The target was a peptidylprolyl isomerase from Polyangiales: MADAKRQRHPDEPAKITAKHILVKYAGAKKAPESVTRTREEGCLRAQEARSKLEQGASFADVVSEYSEEPGAKSREGSVGTIQRSDVVPQFADAAFELKPGEVSHVVETDYGFHVIMRTE

The starting binder was an antibody Fv: VH: QVQLLESGGKLVKPGGSLRLSCAASGFTFSKYVMIWIRQAPGKGLEWISYINAKGNKKIYADSLMGRFTISRDNAKNSLYLQMNSLRTEDTAVYYCARGGIEDYGYDDVDIQLAHWGQGTLVTVSS VL: DIVMTQSPLSLPVTPGEPASISCRSSQSLKGELYQQLLEWYLQKPGQSPQLLIYLAQFRASGVPDRFSGSGSGTDFTLKISRVEAEDAGVYYCMQSRQFPLTFGGGTKVEIK

The predicted pose of the binder on its target:
Amino acid sequence: MADAKRQRHPDEPAKITAKHILVKYAGAKKAPESVTRTREEGCLRAQEARSKLEQGASFADVVSEYSEEPGAKSREGSVGTIQRSDVVPQFADAAFELKPGEVSHVVETDYGFHVIMRTE
Amino acid sequence: QVQLLESGGKLVKPGGSLRLSCAASGFTFSKYVMIWIRQAPGKGLEWISYINAKGNKKIYADSLMGRFTISRDNAKNSLYLQMNSLRTEDTAVYYCARGGIEDYGYDDVDIQLAHWGQGTLVTVSS
Amino acid sequence: DIVMTQSPLSLPVTPGEPASISCRSSQSLKGELYQQLLEWYLQKPGQSPQLLIYLAQFRASGVPDRFSGSGSGTDFTLKISRVEAEDAGVYYCMQSRQFPLTFGGGTKVEIK
């Protein structure tokens, strides 16, 4: 019970390449003062972003409209190549279970809500 | 095209004062954090000062011992470094560099120096 | 303060051959989520430094794809897959994790 968090899957790659959209809300860790939406509104906004991706919108366009990570637009949401230990656990758990091309469900971290796509 | 041009470097005697300027063009100066970096002849790069977009947060390398003051005039697109009580070890080429766009509450991340001036030489010699 | 240590200090390279430069930090450079707060700069002879790589692995605008960065935590590498004559100069890593911002001591790449 204490170890209910997912352990590293035996077939999990050591590294993946990914991109994400980060939607913040007031009170999230490192949220800019300009972000005043509530946590519930943040979750709904991230779900909206994910829905647009499912409907065929380009990832770069959704990043440009929805992501509140500094510099995300210029990187088209890329987080580059990462190891599980490079990122917060909730992000890692969702990202490393994806197949290339797959998009995660909405994932919450202390920093806000994420929609993650594995690219390699 | 982003341009940064330092001026004001010259020969001064120890104990003297000197004001460096950095003229900015090709971008919205008031949105960016700005940085001074110096390089002594034949030596590596040393960060010396930071100023936020509004000009109300200033950070200095401890090695300056309070002798330098960074400032900016956003109406004139200009960055300044006032250098007092100059010492021979202050001899260096001084660069201004543009940091990132400041966002309130998120000002420590992505200090990427993509744009540097050409540098201005300060020589402190008796 | 975070101490940045580069190796080698001098790197003579034949054009067309690969080059690899190491940068080690005295503390982790992990940012708040995934970022590795490490940049690489090249200072060509007689020029101002130019940004090559930011956040450890992203190429700056206009930088050729023969340059790549990797690493995490405290150990970082810049690679040049096929060195060209124009790549000569001094390479610096810099950490942007905390103030004071600190640079490595530099690696002088010389074309033989």

Binder residues carry the prefix H: or L: for the heavy or light chain and are numbered sequentially along each chain. Target residues have no prefix.

The light chain made most of the starting interface. CDR-L1 met Glu69, Arg75, Val79, Tyr111 and His114 and reached the helical Ser85 and Asp86. CDR-L2 lay against Arg75 and the stretch from Ser78 to Thr81, which is mostly strand. CDR-H3 touched Lys30, Pro32, Glu33 and Pro70.

None of these binders was made or assayed, and all structures and outcomes are predictions.

## Round 1

The first substitution, L:tyrosine 34 to tryptophan in CDR-L1, had a positive predicted effect, and the variant became the parent sequence. Tryptophan kept the hydrogen bond to Glu69 and the packing against Glu69 and Val79. It lay against Arg75 instead of hydrogen bonding to it, and also reached Val87. The broader ring apparently outweighed the loss of that bond and of another between L:Gln35 and Glu69.

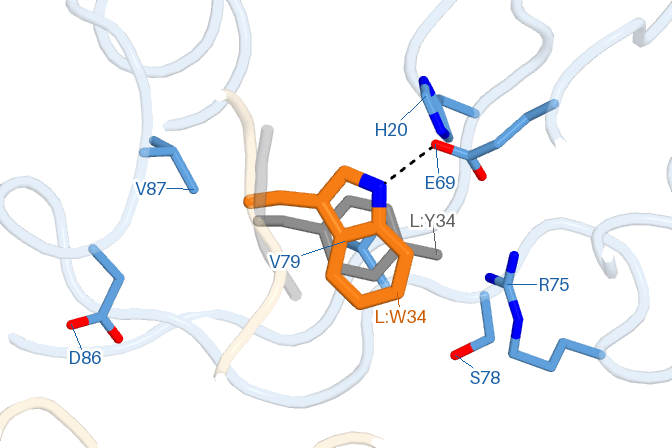
L:tyrosine 34 (gray) to tryptophan (orange), with target residues including Glu69, Arg75 and Val87 in blue. Throughout, dashed lines are the polar contacts of just the one model drawn; the discussion ignores those that don't recur across predictions.

## Round 2

Changing L:phenylalanine 58 to isoleucine in CDR-L2 was strongly negative in the prediction. The ring had spanned Arg75, Ser78, Val79 and Gly80, whereas isoleucine reached only Gly80, suggesting that a branched side chain covered this surface poorly. Hydrogen bonds from L:Lys30 to Ser85 and L:Ser72 to Gln83 also disappeared.

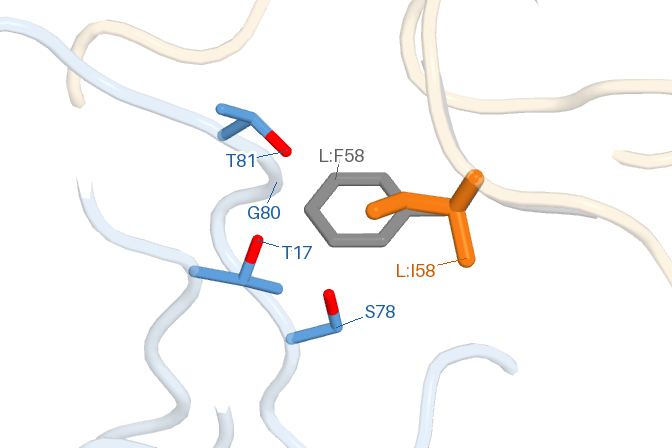
L:phenylalanine 58 to isoleucine near Ser78 and Gly80, with the old binder laid onto the new pose.

## Round 3

Together, L:leucine 33 to valine and L:phenylalanine 58 to tyrosine had a large negative predicted effect. In the parent sequence, L:Leu33 rested against Val88, Tyr111 and His114 and shared a backbone hydrogen bond with Val88. The variant could not be placed reliably on the target, so neither substitution could be singled out.

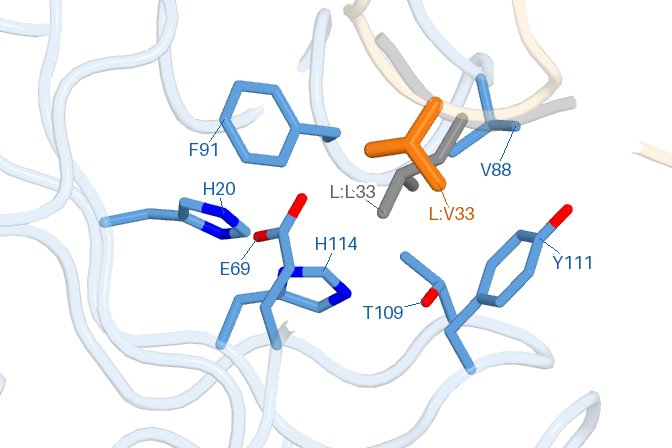
L:leucine 33 to valine, with Val88, Tyr111 and His114.

## Round 4

This round combined H:tyrosine 106 to arginine, L:tryptophan 34 to phenylalanine and L:tyrosine 54 to asparagine, and the predicted effect was negative. In CDR-H3, arginine touched Pro70 where tyrosine had touched Lys30. L:Phe34, which has no side-chain donor, lost the Glu69 hydrogen bond and also the Val87 contact. Framework position L:54 let go of Arg75, and L:Leu33 separated from Val88. Any of these losses could have contributed.

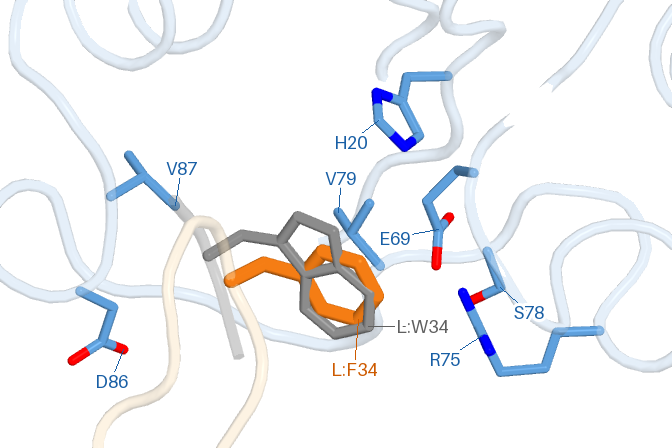
L:tryptophan 34 to phenylalanine among Glu69, Arg75, Val79 and Val87.

## Round 5

On its own, L:leucine 33 to phenylalanine gave a strongly negative predicted effect. The ring still touched Tyr111 but exchanged Val88 and His114 for Leu22 and Pro70, and the backbone bond to Val88 was lost. It was probably too bulky to sit where leucine had.

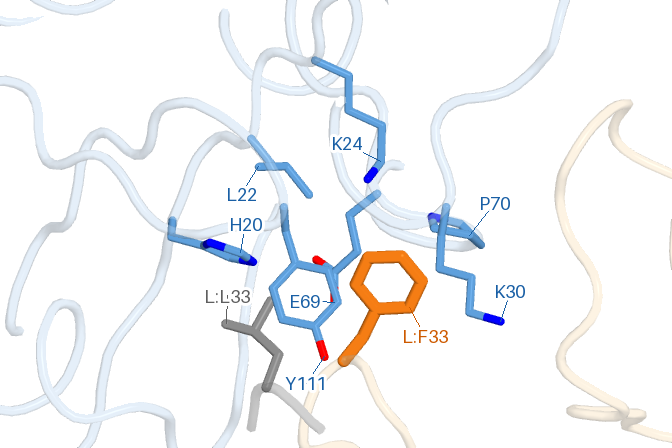
L:leucine 33 to phenylalanine near Leu22, Pro70 and Tyr111.

## Round 6

For H:tyrosine 104 to leucine with L:glutamate 32 to aspartate, the predicted effect was positive, and both entered the parent sequence. The shorter acid stayed against Tyr111 and added a hydrogen bond to it. Leucine only grazed Lys30, Ala31, Pro32 and Pro70, where tyrosine had packed against both prolines, and L:Trp34 lost Val87. The new bond was a plausible source of the gain, though this round did not separate the substitutions.

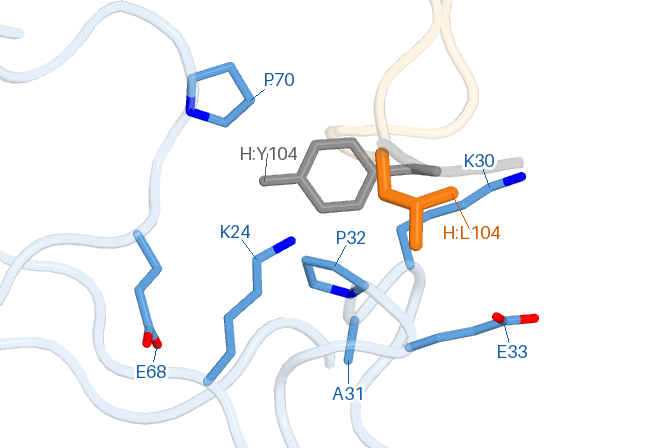
H:tyrosine 104 to leucine near Lys30, Pro32 and Pro70.

## Round 7

A large negative predicted effect followed the change of L:tryptophan 34 to leucine. Leucine left Glu69 and Arg75 for a more hydrophobic patch of His20, Val79, Val87 and Phe91. The binder shifted, losing the salt bridge from H:Asp107 to Lys30 and hydrogen bonds to Val88 and Asp86. Hydrophobic contact alone seemed insufficient at this position.

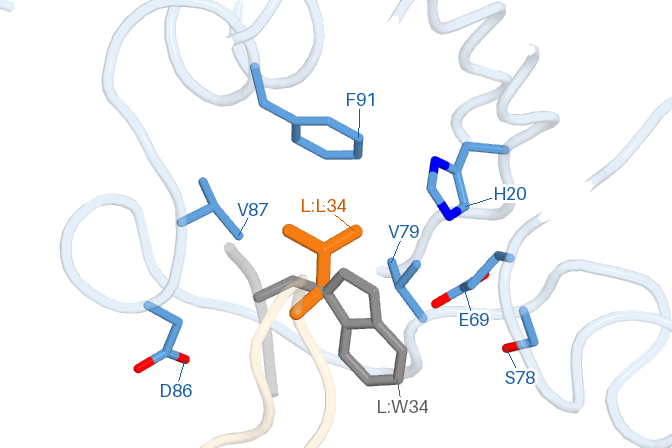
L:tryptophan 34 to leucine, with His20, Glu69, Val87 and Phe91.

## Round 8

Reverting H:leucine 104 to tyrosine was neutral in the prediction, so the parent sequence kept leucine. Tyrosine replaced several glancing contacts with packing against Pro32. This tolerance pointed to L:Asp32 as the likelier contributor in round 6.

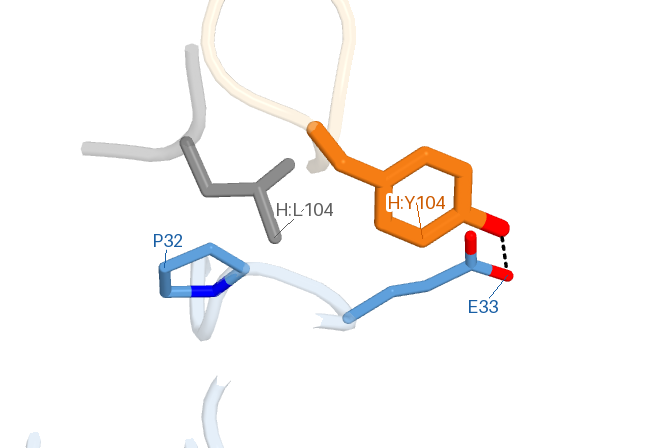
H:leucine 104 to tyrosine beside Pro32 and Glu33, with the old binder laid onto the new pose.

## Round 9

Pairing H:glycine 105 to aspartate with L:tryptophan 34 to tyrosine had a negative predicted effect. Glycine's backbone had hydrogen bonded to Lys24, while aspartate merely brushed Lys30. Tyrosine bonded to both Glu69 and Arg75, but L:Leu33 no longer packed against Val88, and the H:Asp107 salt bridge broke. The result agreed with round 1, although the glycine substitution may have shared the cost.

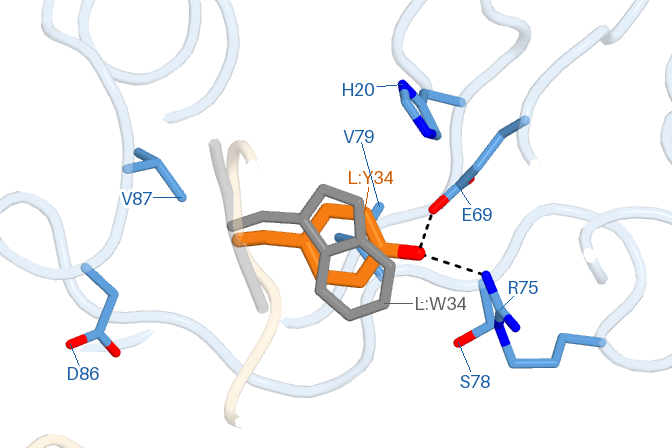
L:tryptophan 34 to tyrosine beside Glu69, Arg75 and Val79.

## Round 10

The substitutions were H:tyrosine 106 to histidine, L:tryptophan 34 to phenylalanine and L:phenylalanine 58 to glutamine. Their predicted effect was strongly negative. They replaced two hydrogen-bond partners of Glu69 and the ring that covered Ser78 to Gly80. No dependable binding geometry emerged, leaving no new contacts to interpret.

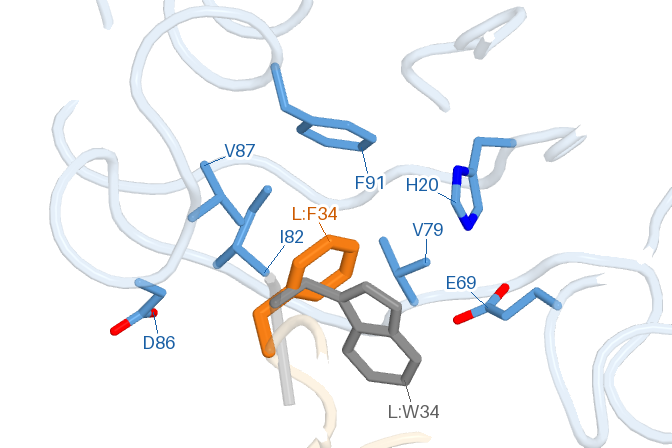
L:tryptophan 34 to phenylalanine, with Glu69, Val79 and Val87.

## Round 11

Changing L:glutamine 35 to lysine left predicted binding about level and was not carried forward. Glutamine had only skimmed Glu69, and lysine found no stable partner despite its complementary charge. Elsewhere, L:Asp32 gained contact with Lys30, while L:Ser72 lost its bond to Gln83.

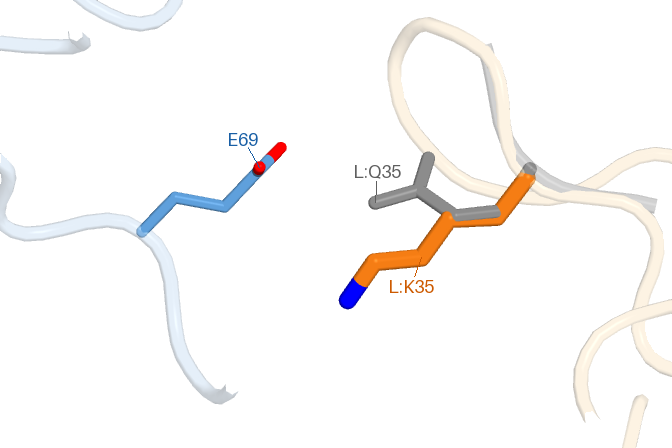
L:glutamine 35 to lysine near Glu69.

## Round 12

With H:glycine 105 to alanine and L:phenylalanine 58 to methionine, the predicted effect was large and negative. Alanine lost the Lys24 bond, and the flexible methionine touched only Thr17 and Gly80. The binder moved, bringing H:Ile101 to Lys73 and Ser74 and H:Asp110 into a salt bridge with Arg75. These gains apparently could not offset the losses, which included CDR-L1's bonds to Ser85 and Val88.

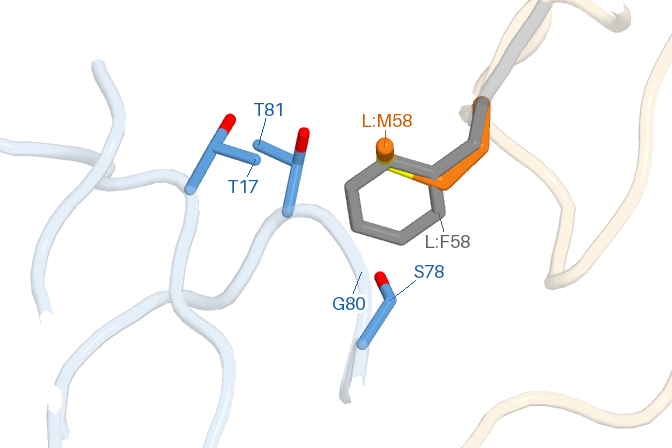
L:phenylalanine 58 to methionine near Thr17 and Gly80, with the old binder laid onto the new pose.

## Round 13

Two reversions, H:leucine 104 to tyrosine and L:tryptophan 34 to tyrosine, produced a negative predicted effect. H:Tyr104 hardly reached Ala31, and H:Asp108 replaced H:Asp107 as the partner of Lys30. L:Tyr34 again bonded to Arg75 while L:Leu33 lost its packing against Val88. Since the heavy-chain reversion had been neutral alone, losing tryptophan was the likely cause.

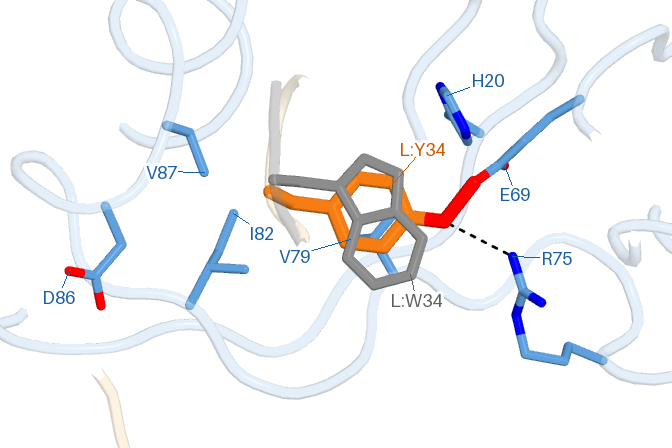
L:tryptophan 34 to tyrosine among Glu69, Arg75, Val79 and Val87.

## Round 14

In CDR-H2, H:lysine 57 to arginine had a neutral predicted effect, and the parent sequence stood. The charge was conserved, and neither side chain made lasting contact with the target.

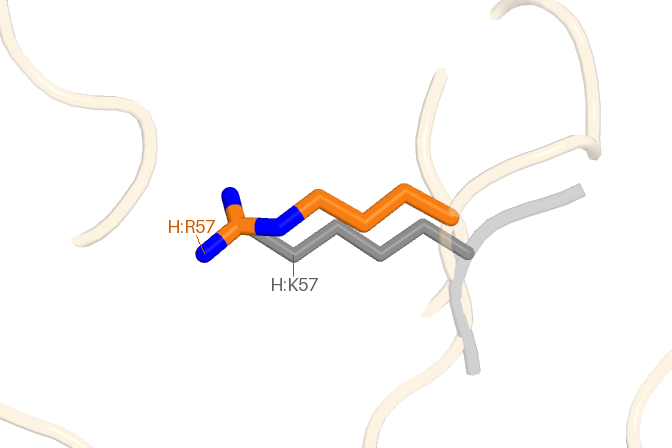
H:lysine 57 to arginine, with no target residue close enough to draw.

## Round 15

Combining H:glycine 99 to aspartate, H:leucine 104 to tyrosine and L:glutamine 35 to lysine gave a positive predicted effect, and all three joined the parent sequence. H:Tyr104 settled against Pro70, L:Lys35 grazed Glu69 and Pro70, and position H:99 had no stable target contact before or after. Lys30 gained a salt bridge with H:Asp108 and contact with L:Asp32, which may explain the improvement. The tyrosine and lysine had each been neutral alone, so either an indirect effect of H:Asp99 on CDR-H3 or the combination could have been responsible.

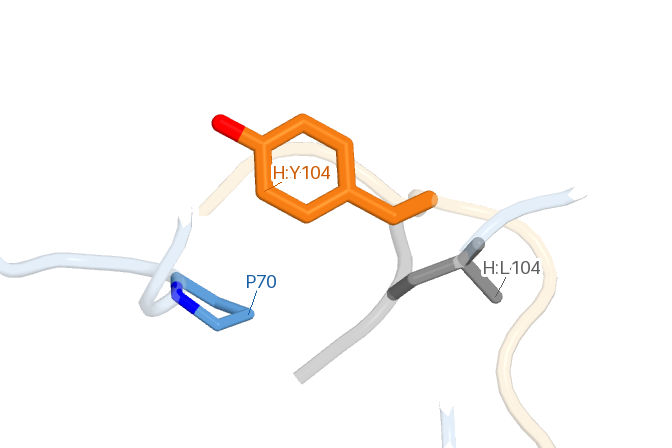
H:leucine 104 to tyrosine beside Pro70, with the old binder laid onto the new pose.

## Round 16

For H:tyrosine 106 to aspartate, L:lysine 30 to valine and L:phenylalanine 58 to histidine, the predicted effect was negative. Position H:106 made little contact either way. Valine gave up lysine's bond to the Ser85 backbone and its packing against Asp86, while histidine kept Arg75 and Ser78 but missed Val79 and Gly80. L:Leu33 traded its Val88 bond and His114 contact for a backbone bond to Tyr111 and contacts with Leu22 and Glu69. L:Trp34 also lost its Glu69 bond, and no single cause could be isolated.

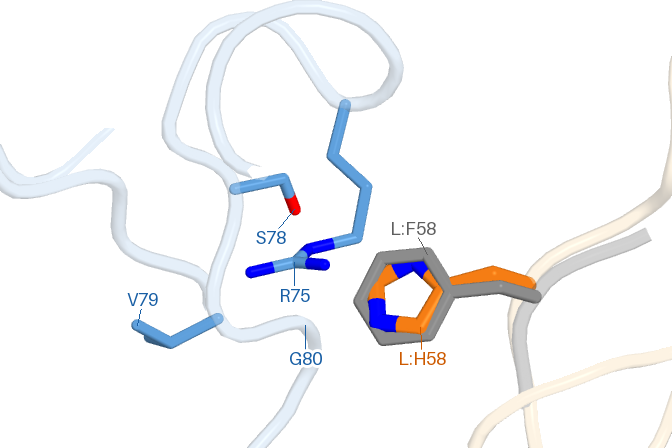
L:phenylalanine 58 to histidine, with Arg75, Ser78, Val79 and Gly80.

## Round 17

Three adjacent substitutions, L:aspartate 32 to phenylalanine, L:leucine 33 to tyrosine and L:tryptophan 34 to isoleucine, had a strongly negative predicted effect. L:Phe32 still touched Lys30 and Tyr111 but could not supply aspartate's salt bridge or hydrogen bond. L:Tyr33 left Val88 much as phenylalanine had in round 5, and L:Ile34 occupied the patch that leucine had found in round 7. L:Lys35 gained a salt bridge to Glu69 but came near the like-charged Arg75, and H:Asp108 lost its bridge to Lys30.

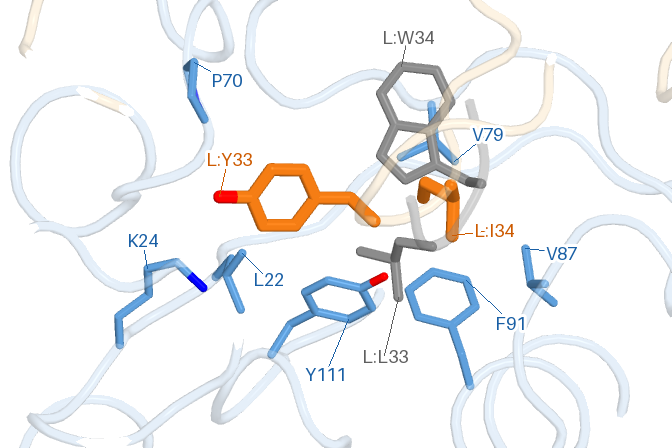
L:leucine 33 to tyrosine and L:tryptophan 34 to isoleucine, with Leu22, Val79, Phe91 and Tyr111.

## The resulting design

The best design came from round 15: VH: QVQLLESGGKLVKPGGSLRLSCAASGFTFSKYVMIWIRQAPGKGLEWISYINAKGNKKIYADSLMGRFTISRDNAKNSLYLQMNSLRTEDTAVYYCARDGIEDYGYDDVDIQLAHWGQGTLVTVSS VL: DIVMTQSPLSLPVTPGEPASISCRSSQSLKGDLWKQLLEWYLQKPGQSPQLLIYLAQFRASGVPDRFSGSGSGTDFTLKISRVEAEDAGVYYCMQSRQFPLTFGGGTKVEIK

It differed from the start at H:Asp99, L:Asp32, L:Trp34 and L:Lys35. Its predicted binding was far better than that of the starting binder, and its interface was modelled with confidence.

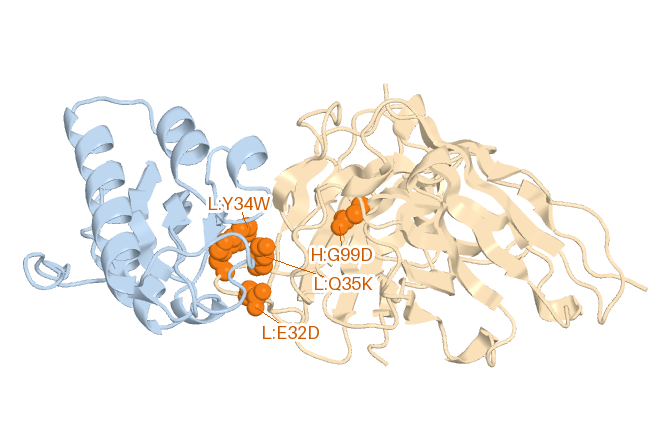
The final complex, with the target pale blue, the binder pale orange and the side chains that differ from the start as orange spheres.

## What the predictions favored

The predictions favored an interface carried by light-chain positions 32 to 34 and 58. Tryptophan was preferred at L:34, where it combined broad packing with a hydrogen bond to Glu69. Leucine suited L:33, fitting among Val88, Tyr111 and His114, and phenylalanine suited L:58, covering Arg75 and Ser78 to Gly80. A short acid at L:32 appeared useful for engaging Tyr111 and, alongside H:Asp108, Lys30. Supporting contacts from L:Lys30, L:Tyr54, L:Gln57 and L:Ser72 were never tested individually, while H:104, H:57 and L:35 tolerated the single substitutions tried.

The clearest things to avoid were an aliphatic side chain at L:34 or L:58 and an aromatic one at L:33. Replacing H:Gly105 also fared poorly, though it was only tried alongside other substitutions. Every variant that lost the backbone hydrogen bond between L:Leu33 and Val88 was predicted to bind less well, whatever contacts it gained elsewhere.